# Antibody Fv mutations at the surface of a bacterial CoA-binding domain

Target, a bacterial CoA-binding domain-containing protein: MDLKEIMQYDNFVVAGDTLNEEKYAYKIKHELIDNGYKVYSVGKELKSLNDIEEEVDILDLCINPPAGLKLLKENKKKFKGVIIQPGAGSEEITKFLDENNYNYMDGCLLVGIRLYPKNVTKMYKK

Starting Fv: VH: QVQLVQSGAEVKKPGSSVKVSCKASGGTLIFDRISWVRQAPGQGLEWMGGILMFFDFTNYAQKFQGRVTITADESTSTAYMELSSLRSEDTAVYYCARALLGSRSGAMDVWGKGTTVTVSS VL: QSVLTQPPSVSAAPGQKVTISCSGSSSNIGSYGVSWYQQLPGTAPKLLIYDNKKRPSGIPDRFSGSKSGTSATLGITGLQTGDEADYYCGTLDDSSSDAWVFGGGTKLTVL

A model of the two together, with the target as the first chain:
């Protein structure tokens, strides 16, 4: 799974502090919204991935690794993939994702948004 | 291979400002963070702050909040660190260093050679 | 006053093994991967180990890293006089968003 594939989806969950404008999760949330993606926020807003009733596509881990692992272990939602932001990954998280057959990558969503603009991508799909 | 080329040594008076540049060559920085780290004579490494290049996202160590400004110029692949209200305690070697976005530790894998800033009356 | 605590100095003879410790907390070493840096006299720091135990290309395998709980360890075997340097641990810390911290440094003397 790579950034080009991830940016084809519309429904993102950002796990992290999406309320503090000095936080990376806040910037990712707002860049996704500004570029036409649907975003659900877990951590400071919703408390559990399971609180989202809508269908979701991509989980963005932008929270400290122990907290991210806890969210993953409690999760009952079906994700198409997981993207792990810099500083959010661990060997324990990778082991969990492998054992549960998740598609995942380490990468930065801001790079994906810049390299694979939604309007250009949607044009080619038509 | 990416190299970080820093601006030359500076001598400054107390109360003034210094702006150190860090130009990347041999690659692209679009995916990287640039950190600024200083080292006073005989002292250890001190992280000052960093920038996620070309995304207008900066963070600063609490000690330097309000005195340091980190910026970037995409057209020249150059990061800048400006430290204001200089004091003699700011005499140090100032390094820039690249952290790979794909690194889980945020490790600084490429370092500039350092810029010596001397603050004296 | 470093968030990460390292011994101020260590020493060993050429050919011997030395370890350098780095003690932190759940907000840094306990949560994030640790990296290690060598600083030879008069030079910029150089990355030796990242993500607790990984070596960048060009770093010989006599340099090793490990982590247990809130502590990390750099191991150096087959000590050479050229290993005489300052060594720093570093990692992310939850005290502020994406803030980086270094240990206070350890001077290695090869006798």

The site comprised target helix residues, including Tyr24, Lys27, Pro65, Pro66, Leu110, Val111 and Arg114, loops around Lys23 and Gly87, and Asp106 on a strand. Antibody residues are labelled VH or VL and numbered sequentially along each chain. All structures, and all gains or losses in binding, were computed rather than measured. Each step mutated the parent sequence, the best design up to that point.

## VH Phe55 to Lys, Leu101 to Tyr, Arg104 to Lys; VL Gly30 to Asp

This variant was predicted to bind far worse than the parent sequence. VH Phe55 had rested against target Leu110 and Arg114, and VH Arg104 had formed a salt bridge with target Asp106; the other two positions had made little contact. A lysine beside target Arg114 may have been repelled, but the variant could not be docked reliably and no single cause was established.

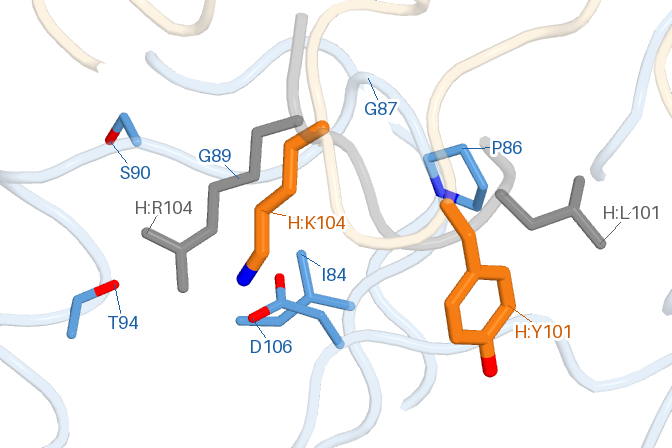
VH Arg104 to Lys and Leu101 to Tyr are overlaid on the earlier pose near target Pro86, Gly87 and Asp106, with old side chains gray, new ones orange and target residues blue. Throughout, dashed lines are the polar contacts of just the one model drawn; the discussion ignores those that don't recur across predictions.

## VH Leu52 to Ile, Arg104 to Lys; VL Lys53 to Arg, Ser97 to Tyr

The predicted effect on binding was strongly unfavorable. In the parent sequence, VH Leu52 contacted target Tyr24, VL Lys53 paired with target Glu91, and VL Ser97 grazed target Glu22 and Lys23. Both charges were conserved, so altered shape or bulk may have mattered, although no dependable pose emerged to show where.

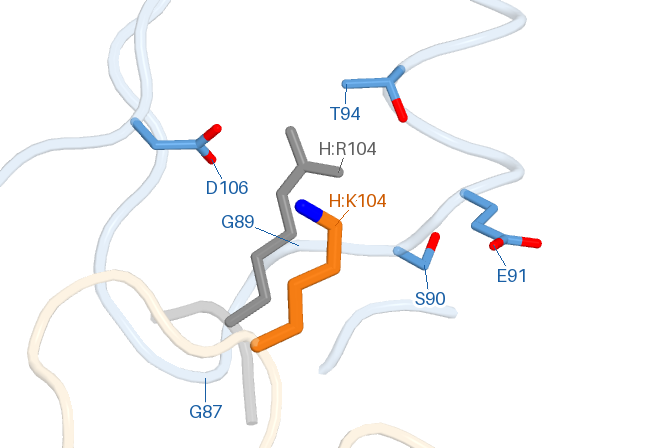
VH Arg104 to Lys is shown near target Gly89, Thr94 and Asp106.

## VH Phe54 to Trp, Arg104 to Lys; VL Tyr32 to Phe, Ser97 to Leu

These mutations left modelled binding about the same, and none was retained. VH Lys104 kept the salt bridge to target Asp106, suggesting that it alone did not explain the preceding losses. VH Trp54 kept a backbone hydrogen bond to target Arg114, while VL Leu97 made no stable contact. VL Phe32 still met target Asn64, Pro65 and Gly87, so the tyrosine hydroxyl appeared dispensable.

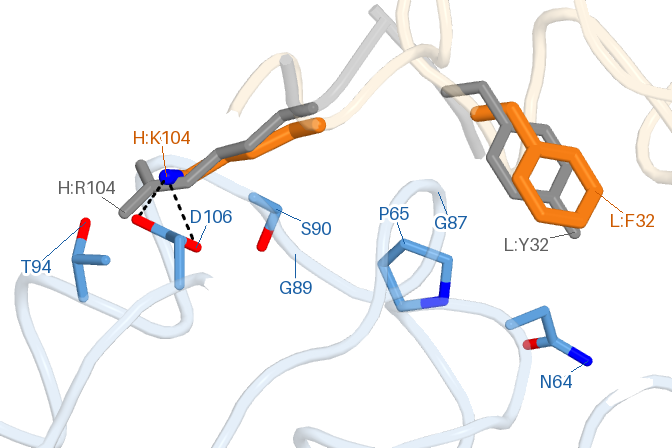
VH Arg104 to Lys and VL Tyr32 to Phe are shown with target Asn64, Pro65, Gly87 and Asp106.

## VH Gly106 to Thr; VL Leu92 to Lys

Predicted binding improved, and this variant became the parent sequence. In CDR-H3, VH Thr106 packed against target Pro86, where glycine had offered no side chain. VL Lys92, in CDR-L3, remained peripheral. Elsewhere, VL Asp98 gained a salt bridge to target Lys23 and VH Phe54 settled against target Arg114, while VH Phe55 lost a backbone hydrogen bond to target Lys27. Covering the nonpolar proline ring plausibly helped, but neither mutation was tested alone.

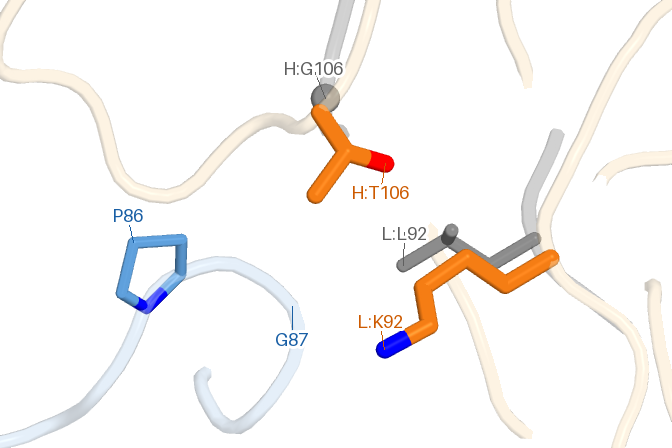
VH Gly106 to Thr and VL Leu92 to Lys are shown beside target Pro86 and Gly87.

## VL Ser96 to Asp

The computed effect on binding was neutral, and the serine was kept. It had only brushed target Asn20, Glu22 and Lys23, and the aspartate found no lasting partner, consistent with a position at the edge of the interface.

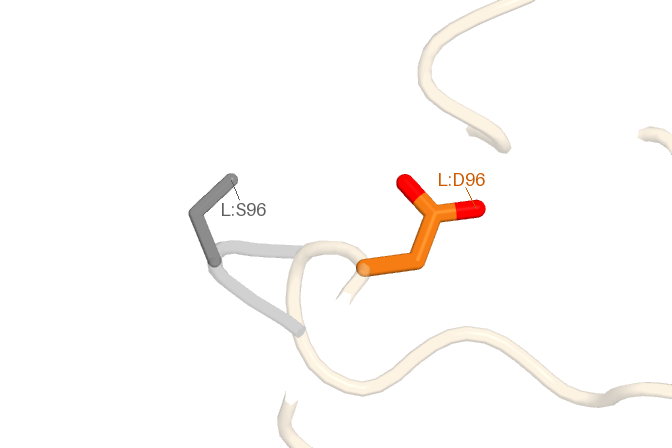
VL Ser96 to Asp is shown with the old binder overlaid on the new pose and no target residue near enough to draw.

## VL Tyr32 to Val

This mutation made the Fv a far weaker predicted binder. The CDR-L1 tyrosine had lain against target Asn64, Pro65 and Gly87, and the valine variant gave no reliable pose. Since phenylalanine had preserved those contacts, the surface probably needed a broad aromatic ring that a short, branched side chain could not replace.

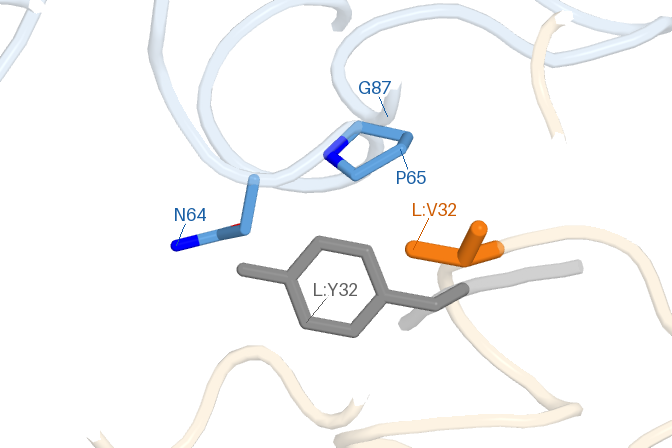
VL Tyr32 to Val is shown against target Asn64, Pro65 and Gly87.

## VH Arg104 to Tyr; VL Tyr32 to Glu

Binding was predicted to be far worse. The pair removed both the salt bridge to target Asp106 and the ring over target Pro65, and the resulting placement was uncertain. Given the valine result, losing the VL ring may have sufficed, leaving the effect of VH Tyr104 unknown.

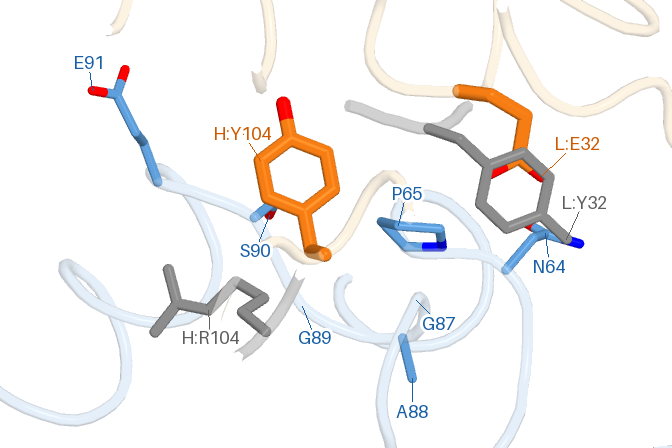
VH Arg104 to Tyr and VL Tyr32 to Glu are shown near target Asn64, Pro65, Gly87 and Glu91.

## VH Phe55 to Arg, Phe57 to Leu, Arg104 to Asp; VL Asp98 to Thr

The modelled effect was strongly unfavorable. VH Phe55 had covered target Leu110 and Val111, VH Phe57 had spanned target Glu22, Lys23, Tyr24 and Lys27, and VL Asp98 had paired with target Lys23. The mutations removed two rings and two salt bridges and introduced an acid near target Asp106. Any of these could have contributed, and no trustworthy complex was obtained.

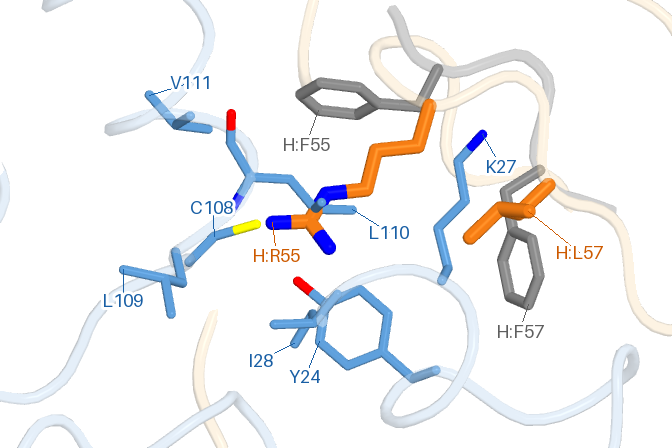
VH Phe57 to Leu and Phe55 to Arg are overlaid on the earlier pose near target Tyr24, Lys27, Leu110 and Val111.

## VH Arg104 to Ser

This mutation strengthened predicted binding and was carried forward. The serine gave up the salt bridge to target Asp106 and hydrogen bonds to target Ser90 and Thr94, keeping only the backbone-to-backbone hydrogen bond with target Gly87. The contacts therefore did not explain the gain. Possibly, immobilizing and desolvating a long, charged side chain had cost more than its interactions returned.

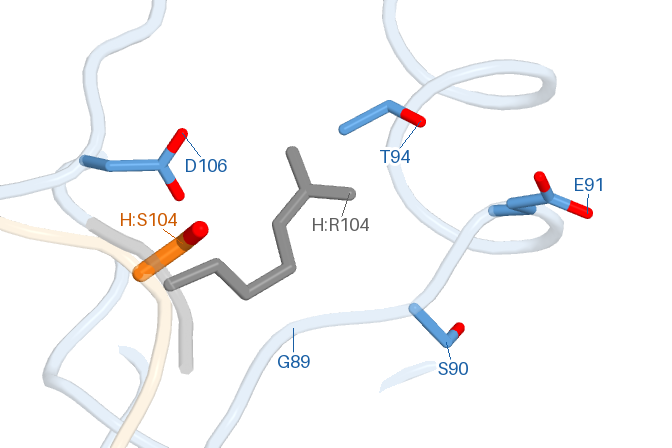
VH Arg104 to Ser is shown with target Ser90, Thr94 and Asp106.

## VH Leu52 to Ile, Ser103 to Thr

The variant was predicted to bind worse and was discarded. VH Ile52 still contacted target Tyr24, and VH Thr103 lightly touched target Gly87 and Asp106 as well as Pro86. With no contact lost, the cause was unclear, although isoleucine's branch near the backbone may have fitted less well than leucine.

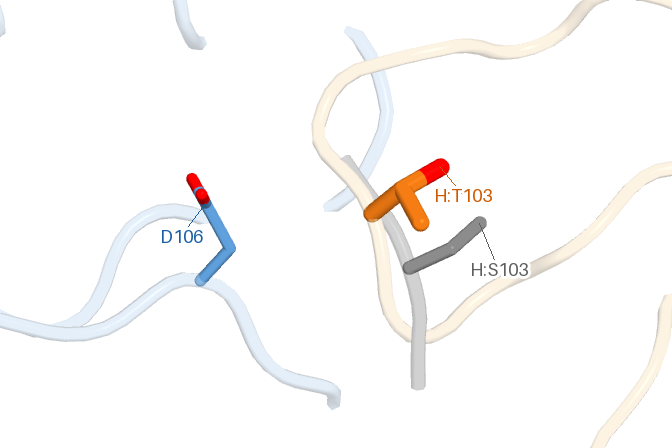
VH Ser103 to Thr is shown beside target Asp106.

## VL Ser31 to Ala

The predicted effect was negligible, and the parent sequence stood. Alanine packed against target Pro66 as serine had, suggesting that the hydroxyl was unnecessary. A new hydrogen bond from VL Asp94 to target Asn64 brought no evident benefit.

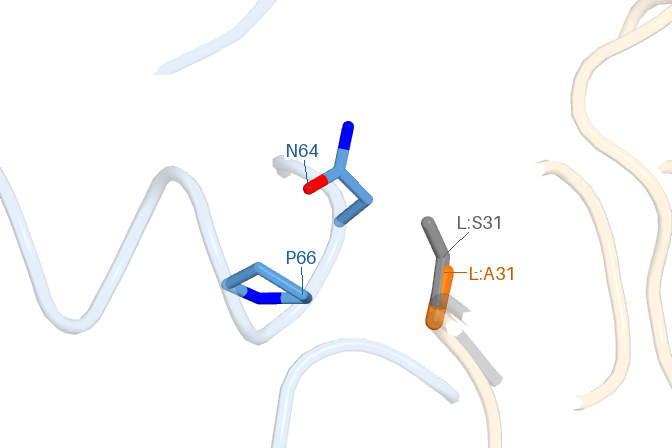
VL Ser31 to Ala is shown with target Asn64 and Pro66.

## VH Phe54 to Ile, Phe55 to Ala, Leu100 to Pro, Ser103 to Thr

Together, these mutations improved computed binding and were adopted. In CDR-H2, VH Phe54 had by then only skimmed target Arg114, while VH Phe55 covered target Leu110, Val111 and Arg114. VH Ile54 took over that patch and made a backbone hydrogen bond to target Arg114, and VH Ala55 met target Lys27. Shrinking one side chain may have let its aliphatic neighbor seat against the helix. VH Pro100 made no steady contact and VH Thr103 remained marginal, but individual contributions were not separated.

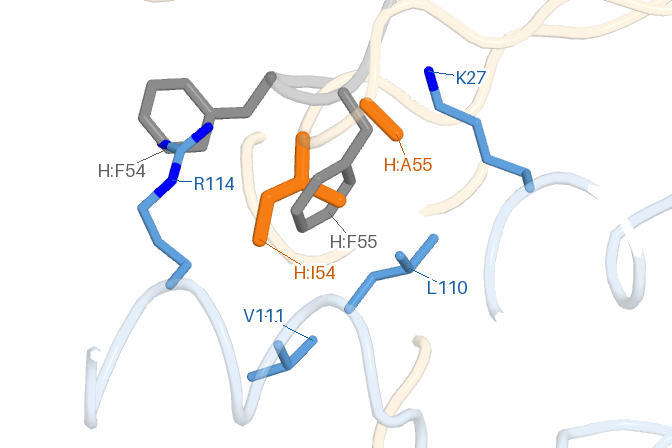
VH Phe55 to Ala and Phe54 to Ile are shown against target Lys27, Leu110, Val111 and Arg114.

## VH Ser104 to Ile

Predicted binding fell, and the serine was retained. Both residues bonded to the target Gly87 backbone and contacted target Asp106, and VL Asp94 again gained a hydrogen bond to target Asn64. These contacts did not account for the decline, but a bulky nonpolar group may have been poorly suited to the neighboring carboxylate.

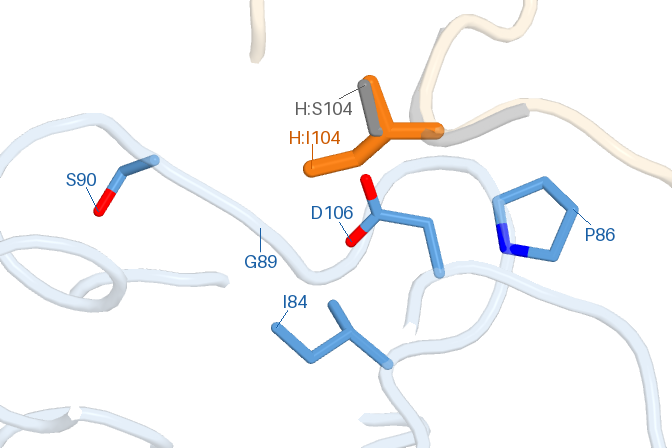
VH Ser104 to Ile is shown near target Pro86, Ser90 and Asp106.

## VH Thr106 to Ile

Modelled binding was essentially unchanged, so threonine stayed. Both branched side chains packed against target Pro86, suggesting that this contact depended more on shape than on a hydroxyl.

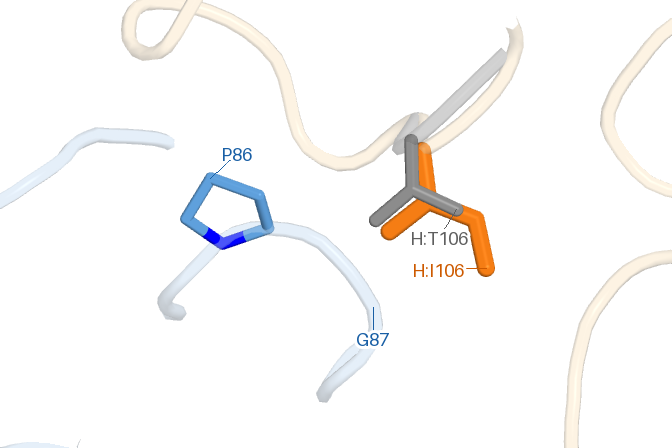
VH Thr106 to Ile is shown beside target Pro86 and Gly87.

## Final design and target preferences

The best design carried VH Ile54, Ala55, Pro100, Thr103, Ser104 and Thr106, with VL Lys92. It was predicted to bind far better than the starting Fv, through a confidently modelled interface.

Final Fv: VH: QVQLVQSGAEVKKPGSSVKVSCKASGGTLIFDRISWVRQAPGQGLEWMGGILMIADFTNYAQKFQGRVTITADESTSTAYMELSSLRSEDTAVYYCARAPLGTSSTAMDVWGKGTTVTVSS VL: QSVLTQPPSVSAAPGQKVTISCSGSSSNIGSYGVSWYQQLPGTAPKLLIYDNKKRPSGIPDRFSGSKSGTSATLGITGLQTGDEADYYCGTKDDSSSDAWVFGGGTKLTVL

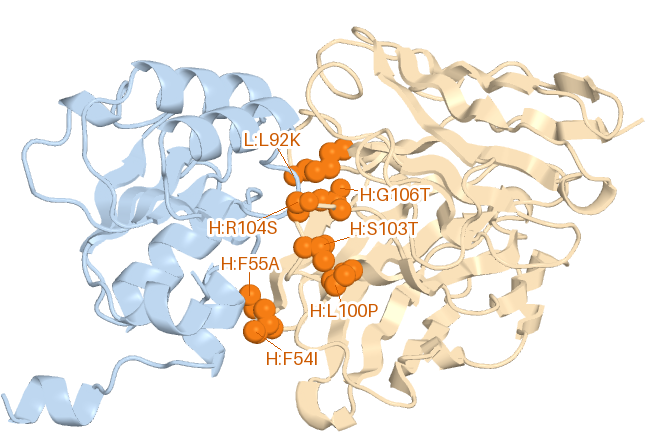
The final complex is shown with the target pale blue, the Fv pale orange and the mutated side chains as orange spheres.

The predictions favored an aromatic ring at VL 32 over target Pro65, a small polar residue at VH 104 with its backbone bonded to target Gly87, and a branched side chain at VH 106 against target Pro86. On the helix bearing target Leu110, Val111 and Arg114, they favored nonpolar packing, supplied by VH Ile54 alongside a small VH Ala55.

Other contacts persisted without being tested individually: VH Phe31 on target Val111 and Leu115, VH Leu52 and Phe57 on target Tyr24, and salt bridges from VH Glu74, VL Lys53 and VL Asp98 to target Arg114, Glu91 and Lys23, respectively.

The predictions argued against removing the VL 32 ring or restoring bulk at VH 104, even to gain a salt bridge. Basic residues at VH 55 and isoleucine at VH 52 also warranted caution, although they appeared only in combination with other mutations.